Reading a nanobody against a greasy groove in a carboxypeptidase regulatory-like domain

The target here is the carboxypeptidase regulatory-like domain-containing protein from a Methylobacteriaceae bacterium, and the binder is a nanobody, a single antibody domain. The site poses a mixed chemical problem. Much of it is a nonpolar face built from strands, lined with valine, phenylalanine, isoleucine and methionine, and beside it runs a loop rich in proline and valine. Acidic residues sit among and around these greasy ones. A binder has to cover the nonpolar surface while finding suitable partners for the charges and exposed backbone. Everything below, structures and outcomes alike, was computed by a prediction model, and none of it has been tested at the bench.

Target sequence: MSNLNAGKIALAVAAAATMFASLNAPAKAQNLPLVGVWTESVHDAQGKPFAVIVDEFRADGMIHVRMMVTNGITDYVGRYEVASASTITVRFDDYGPKQNCVAVCLPIPPVVPMGVVQTMNVQFPNDYTMVINGEEFHRQM
Starting nanobody sequence: QVQLVESGGALVQPGGSLRLSCAASGFIPNFYLARWYRQAPGKEREWVAGMEYEDDSTSYEDSVKGRFTISRDDARNTVYLQMNSLKPEDTAVYYCNVFNWRSYWGQGTQVTVSS

Modelled complex:
Amino acid sequence: MSNLNAGKIALAVAAAATMFASLNAPAKAQNLPLVGVWTESVHDAQGKPFAVIVDEFRADGMIHVRMMVTNGITDYVGRYEVASASTITVRFDDYGPKQNCVAVCLPIPPVVPMGVVQTMNVQFPNDYTMVINGEEFHRQM
Amino acid sequence: QVQLVESGGALVQPGGSLRLSCAASGFIPNFYLARWYRQAPGKEREWVAGMEYEDDSTSYEDSVKGRFTISRDDARNTVYLQMNSLKPEDTAVYYCNVFNWRSYWGQGTQVTVSS
């Protein structure tokens, strides 16, 4: 639709419409069954529990990872996006706690980088199992 | 992403020694655990040795205790398996594994013990 003969107005309308359609286009094609809470129990060689990792993928694109290891619990929050039928991207934006204070305060560095986009392979062998980079998680009910 | 490459696998006579290396490259996060596995032809992959990064405590499968030692060099981002007094039954592809919030696997290195 062009209201005027001015090429400037026609280009602005077409550019705005194209950009608006691109900006408002829904995500396409890859609906992975990620949304929910997933748990991995990590055991040492003697079968003793070592860690429990809980991944929450929210429908709004947030991810929350809780790592429960022998020396404490840490939480990581960030964003994820579906990149293809078998890949996602994750960027963690914050984590806590950042220090442990008993007699003195000692820093707790993150185990994963903050603010870095990470690409991960994902597979869903069934409705209750997710495999990320070869690591098997089970859907928490 | 972190990538793991095992090396050091070779053909060796019984009683010999090898040191396997597992070098981490790329974007290297902090790890909680390092482990070695092996898989002989026609058998399932079995755990061999493990080490916790926090306190360097180690554990070993019974058949390798006293012969194998897991260790690390953080400056080189490398995990080692020193293998002494090798026996024909140690013949396998050896895989390293490291863990933090995800598990990472190498592609394996072949160890063959025969006369």

Residues are numbered sequentially along each chain, not by an antibody scheme. In the starting model, the binder's CDR1 residues F27, N30, Y32 and L33 lay along the target's proline-valine loop and F50. In CDR3, F99 and W101 covered the nonpolar strands, while S103 met the target's E135. CDR2 added E52, against F50. Each round below was compared with the current lead, which at first was this design.

Round 1 was L to K at position 33. L33, in CDR1, rested its nonpolar side chain on the target's F50. The substitution probably impairs binding, by the model's estimate, so the lead stayed as it was. No reliable contacts were predicted for K33. A likely reason is that a charged side chain is a poor replacement for a greasy one against F50, even with the acidic D44 nearby.

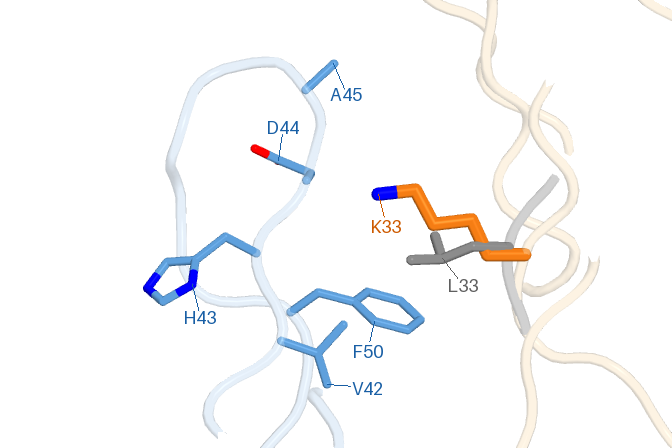
L to K at position 33 of the binder, with the old side chain gray, the new one orange, and the target's V42, H43, D44, A45 and F50 blue. Throughout, dashed lines are the polar contacts of just the one model drawn; the text follows the consensus of the predictions, so the two can differ.

Round 2 combined Y to H at position 32 with N to R at position 100. Y32, in CDR1, lay on the target's F50, V69 and V111; N100, in CDR3, made only slight contact with I53, V111 and V112. The double variant probably binds less strongly, according to the prediction, and was not carried forward. Neither new residue was placed reliably, and the pair cannot be separated. One plausible factor is the more polar histidine on a nonpolar patch.

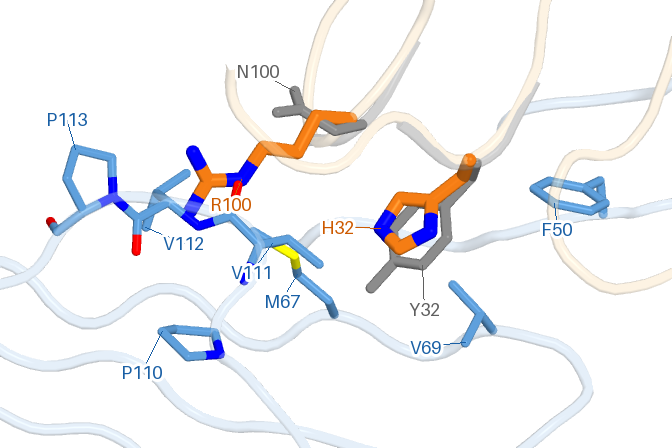
Y to H at position 32 and N to R at position 100, laid onto the earlier design's pose, with the target's F50, M67, V69, P110, V111, V112 and P113.

Round 3 was Y to D at position 32, alone. The tyrosine being replaced was the same one, resting on F50, V69 and V111. In this variant, the binder's predicted hold on the target is weaker, and the lead was kept. The model offered no dependable contacts for D32. Aspartate is small and negatively charged, so it probably could not replace an aromatic ring over those three nonpolar residues.

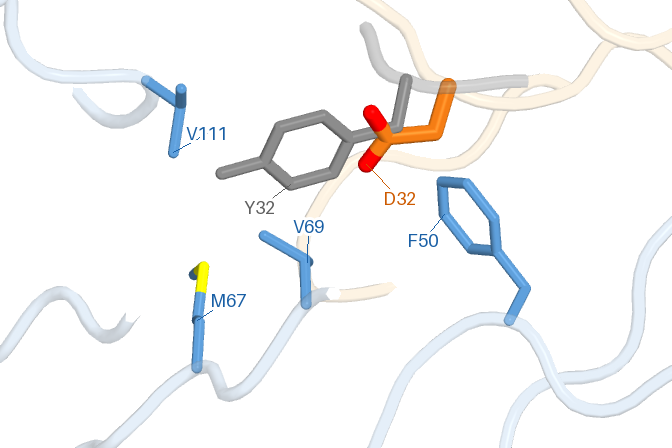
Y to D at position 32, with the target's F50, M67, V69 and V111.

Round 4 was S to T at position 103. S103, in CDR3, hydrogen-bonded to the target's E135 and packed against it. Against the target, the T103 variant is predicted to perform better than the current lead, and it became the new lead. T103 still packed on E135, while its backbone now hydrogen-bonded to N133. F99 also gained contact with F50 and A51. Threonine's extra methyl group may help by adding a little packing surface.

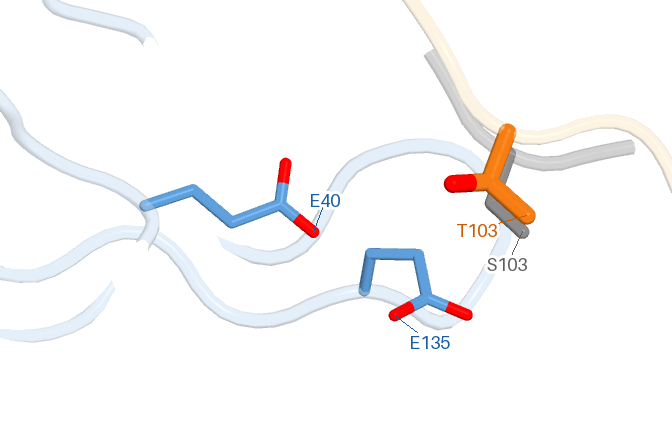
S to T at position 103, with the target's E40 and E135.

Round 5 paired N to H at position 30 with Y to R at position 104. N30's side chain hydrogen-bonded to the backbone of the target's P110, and the residue packed on V111; Y104 only grazed Q118 and N133. As long as both substitutions are included, the binder is expected to underperform the current lead by a wide margin, so neither was kept. The model gave no usable contacts for either new residue, and nothing shows which one did the damage.

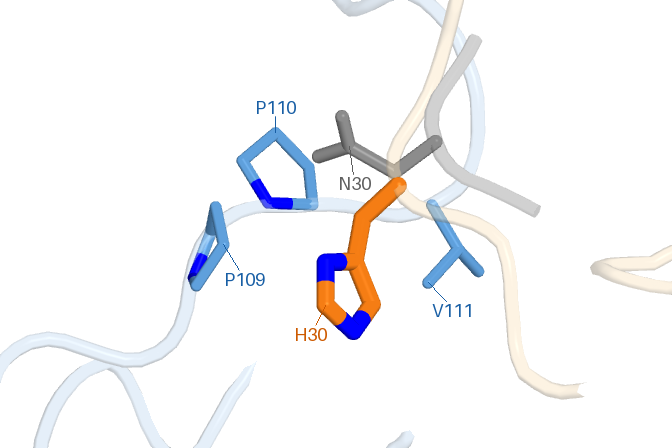
N to H at position 30, with the target's P109, P110 and V111.

Round 6 was R to N at position 102. R102, in CDR3, formed a salt bridge with the target's D55 and lay against M120 and I132. The predicted effect was strongly unfavorable for binding, and the lead was unchanged. N102 had no reliable placement. Asparagine is shorter and uncharged, so it cannot form that salt bridge, which probably explains much of the loss.

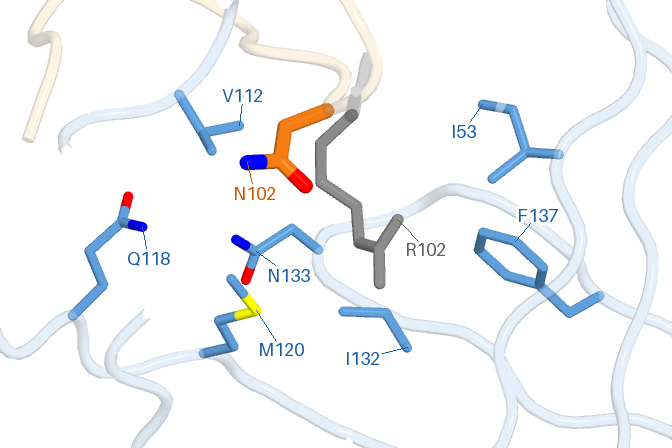
R to N at position 102, with the target's I53, V112, Q118, M120, I132, N133 and F137.

Round 7 was F to R at position 99. F99, in CDR3, covered V42, F50, A51 and I53 on the target. This substitution probably impairs binding, the model suggests, and was dropped. The modelled pose shifted: R99 formed salt bridges with E40 and E135, but R102 lost its own with D55, and N30 lost its bond to P110. The new charge pairs apparently did not repay the lost nonpolar contact.

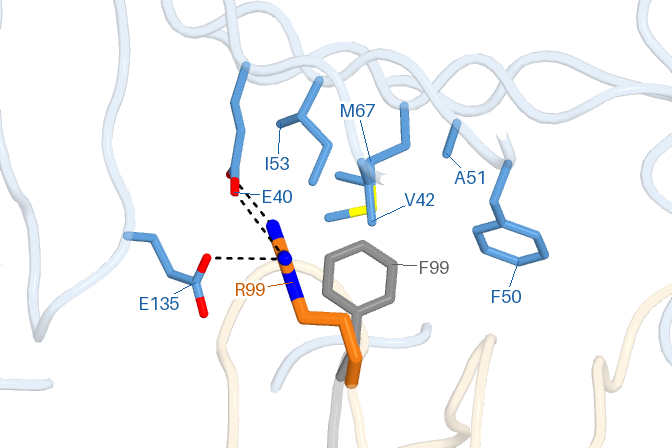
F to R at position 99, with the target's E40, V42, F50, A51, I53, M67 and E135.

Round 8 was N to F at position 100. In the current lead, N100's side chain hydrogen-bonded to the backbone of V111. The F100 variant probably binds about as strongly, by prediction, and the lead stayed in place. F100 made only slight contact with M67 and V111, and N30 lost its contacts with P110 and V111. In exchange, F27 and P29 of the binder gained contact with the valine loop, which may have balanced the losses.

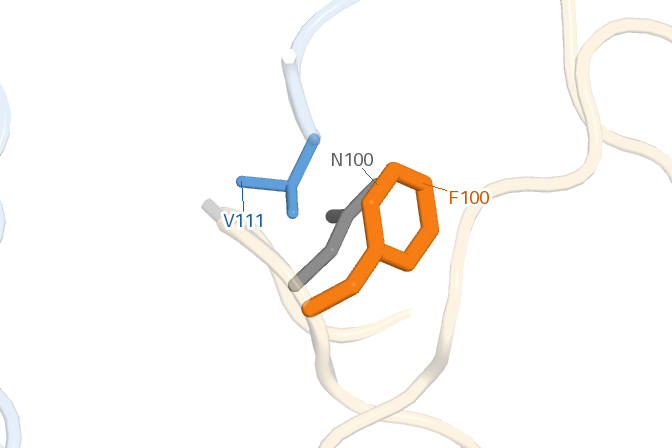
N to F at position 100, with the target's V111.

Round 9 was L to K at position 33 again, this time in the lead carrying T103. L33 still rested on F50. In this variant, the binder's predicted hold on the target is far weaker, and the lead was retained. K33 again had no trustworthy contacts. The result agrees with round 1: lysine's charge seems poorly suited to this spot.

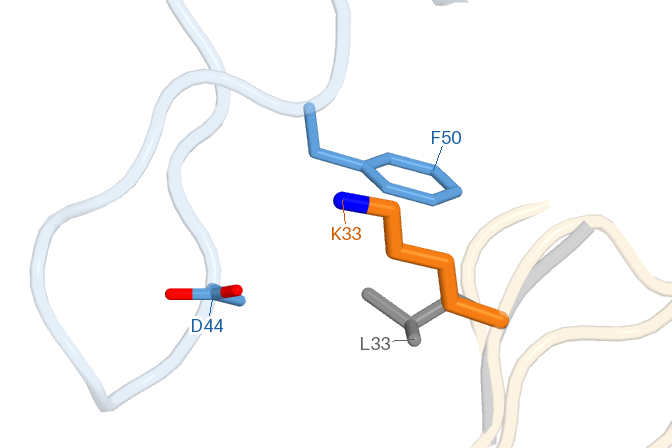
L to K at position 33, laid onto the earlier design's pose, with the target's D44 and F50.

Round 10 was L to A at position 33, facing the same F50. Against the target, the A33 variant is predicted to perform far worse than the current lead, which therefore remained. No reliable contacts were modelled for A33. Alanine is nonpolar but small, so the loss suggests that leucine's bulk matters here as well as its lack of charge.

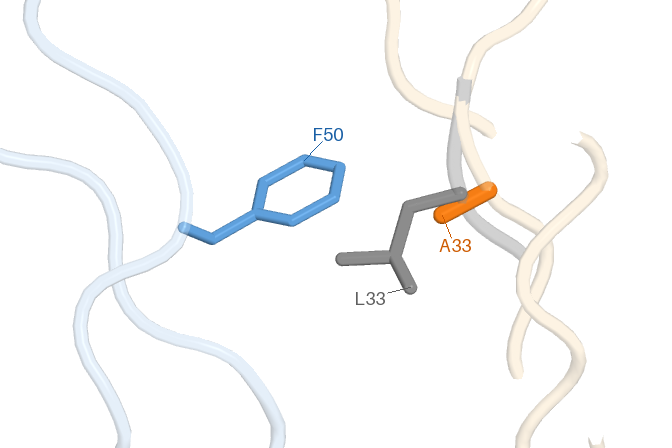
L to A at position 33, with the target's F50.

Round 11 was T to H at position 103. T103 packed on E135, with its backbone bonded to N133. As long as H103 is included, the binder is expected to fall far short of the current lead, so T103 stayed. The model found no dependable contacts for H103. The larger ring may not fit where serine and threonine did, though the contacts cannot confirm this.

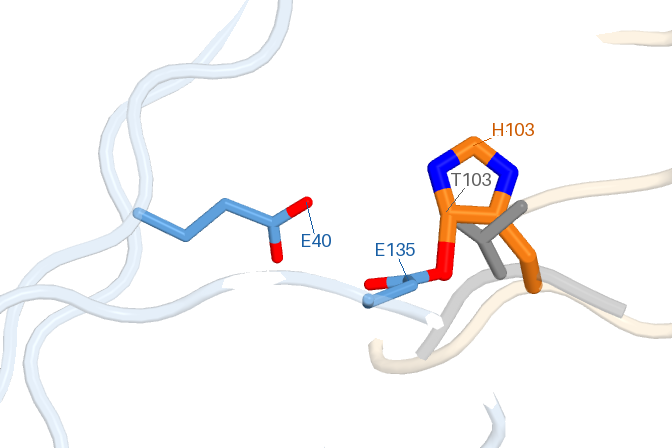
T to H at position 103, with the target's E40 and E135.

Round 12 joined F to M at position 27 with Y to W at position 32. F27 touched P113 of the target; Y32 lay on F50, M67, V69 and V111. The predicted effect was unfavorable for binding, and the lead did not change. W32 kept all four of tyrosine's contacts, while M27 touched V116 instead of P113. T103 lost its backbone bond to N133. The two substitutions cannot be judged separately.

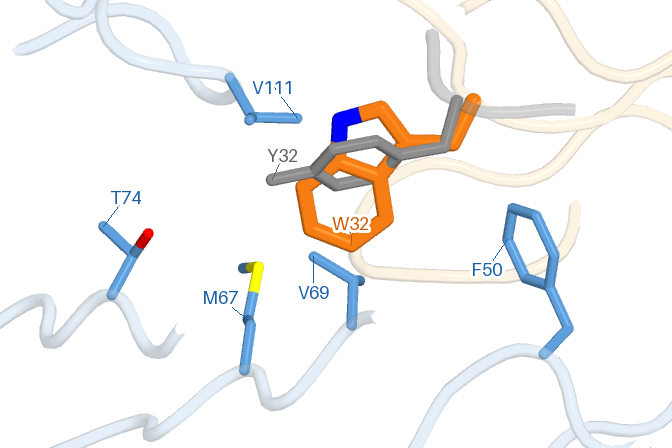
Y to W at position 32, with the target's F50, M67, V69, T74 and V111.

Round 13 joined Y to F at position 32 with N to Q at position 100. The first removed a hydroxyl from the ring on F50, M67, V69 and V111; the second replaced the side chain bonded to V111's backbone. Together they probably make no difference to binding, in the model's view, and were not adopted. F32 kept every tyrosine contact, while Q100 only skimmed M67 and V111. The ring seems to matter more than its hydroxyl.

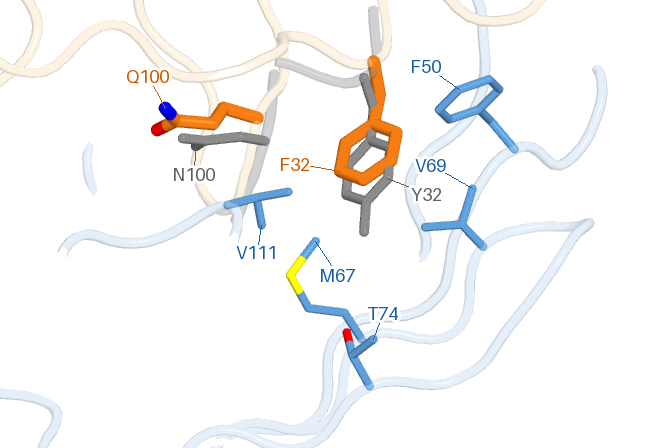
Y to F at position 32 and N to Q at position 100, with the target's F50, M67, V69, T74 and V111.

Round 14 was E to W at position 54. E54, in CDR2, hydrogen-bonded to the target's N71. The W54 variant probably binds less strongly, the prediction indicates, and was set aside. W54 packed on N71 but lost the hydrogen bond, and T103's backbone bond to N133 disappeared too. Tryptophan's broad nonpolar surface probably gained little from a polar partner.

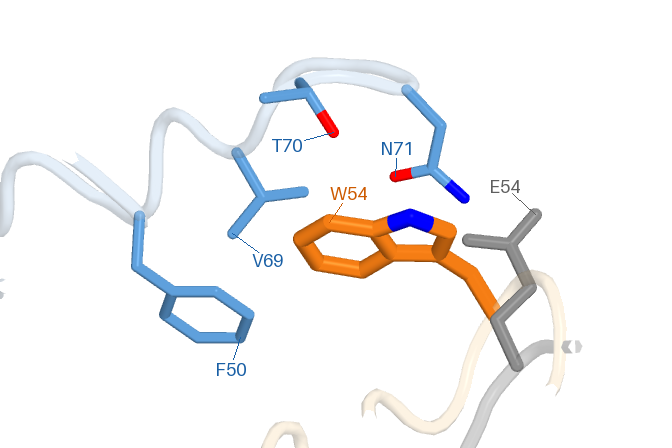
E to W at position 54, with the target's F50, V69, T70 and N71.

Round 15 combined E to N at position 52 with N to Q at position 100. E52, in CDR2, packed on F50, and N100 bonded to V111's backbone. In this variant, the binder's predicted hold on the target is stronger, and both substitutions entered the lead. N52 kept the F50 contact, Q100 touched its surroundings lightly, and L33 gained contact with D44. Removing a negative charge near acidic D44 may have helped, but the pair was not tested apart.

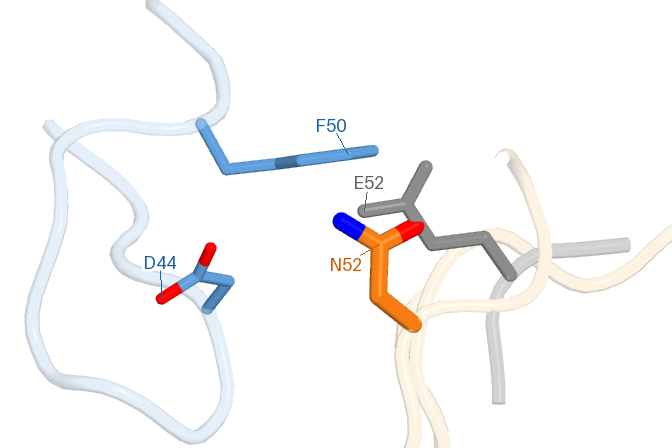
E to N at position 52, with the target's D44 and F50.

Round 16 was W to Y at position 101. W101, in CDR3, covered M67, F92, V112, P113 and M120. Against the target, the Y101 variant is predicted to perform worse than the current lead, so W101 stayed. Y101 gained a hydrogen bond to Q118 but lost P113, and R35 of the binder lost its bond to H43's backbone. Tyrosine's smaller aromatic surface is a likely contributor.

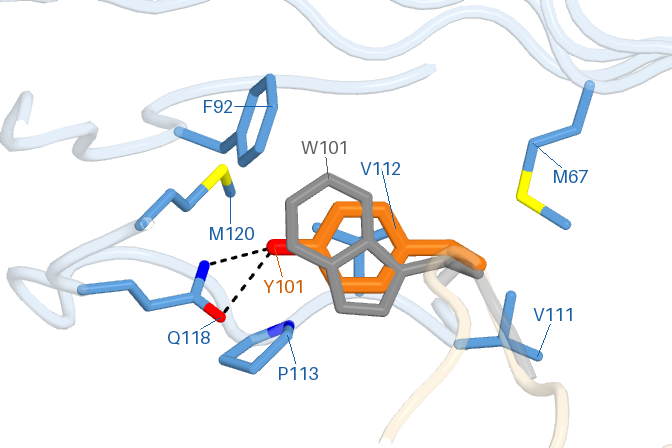
W to Y at position 101, with the target's M67, F92, V111, V112, P113, Q118 and M120.

Round 17 was S to Y at position 57. S57, in CDR2, hydrogen-bonded to the target's Q46. As long as Y57 is included, the binder is expected to outbind the current lead, and the substitution was kept. Y57 packed on A45 and Q46, and N52 gained contact with D44 and a hydrogen bond to A45's backbone. Some bonds elsewhere were lost, including R35's to H43. The larger aromatic side chain probably covers more of this edge.

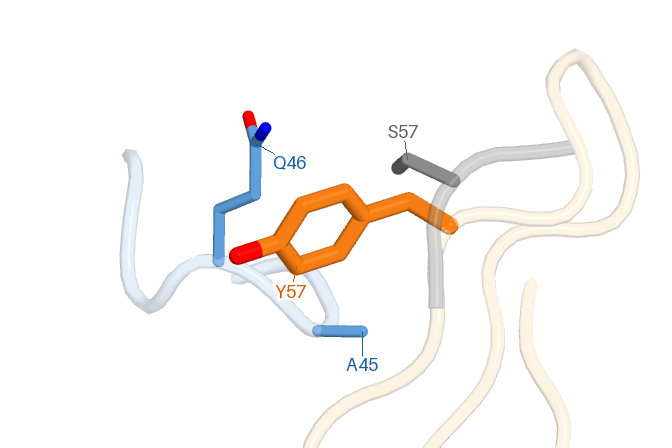
S to Y at position 57, with the target's A45 and Q46.

The best design overall was therefore the one from round 17, carrying N52, Y57, Q100 and T103. It is predicted to bind far better than the starting nanobody.

Final nanobody sequence: QVQLVESGGALVQPGGSLRLSCAASGFIPNFYLARWYRQAPGKEREWVAGMNYEDDYTSYEDSVKGRFTISRDDARNTVYLQMNSLKPEDTAVYYCNVFQWRTYWGQGTQVTVSS

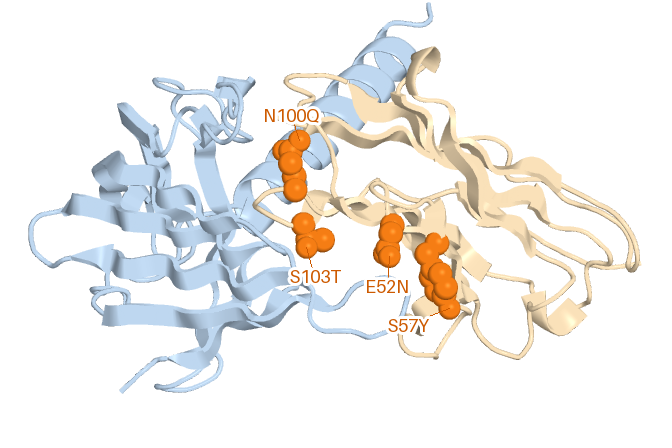
The whole final complex, with the target pale blue, the binder pale orange, and the side chains that differ from the start shown as orange spheres.

What the predictions favor is a nonpolar core with well-placed polar contacts around it. Position 99 wants a phenylalanine over V42, F50, A51 and I53, and position 101 a tryptophan over the strands and V112. Position 32 appears to want an aromatic ring; phenylalanine was tolerated alongside Q100, while tryptophan was tried only with M27. Position 33 favors leucine over both lysine and alanine, even though its modelled contact ended on D44 rather than F50.

Around that core, R102 should keep its charge for D55, and E54 did better than tryptophan beside N71. Threonine was the best of the three residues tried at 103, and tyrosine suited 57 against A45 and Q46. Asparagine at 52 looks useful, with the doubt that it arrived together with Q100. Position 100 itself seems tolerant, since F100 alone changed little. Positions 30 and 104 remain unresolved because they changed together. The main things to avoid are charges in place of the nonpolar residues at 33 and 99, an acid at 32, and trading away R102's salt bridge.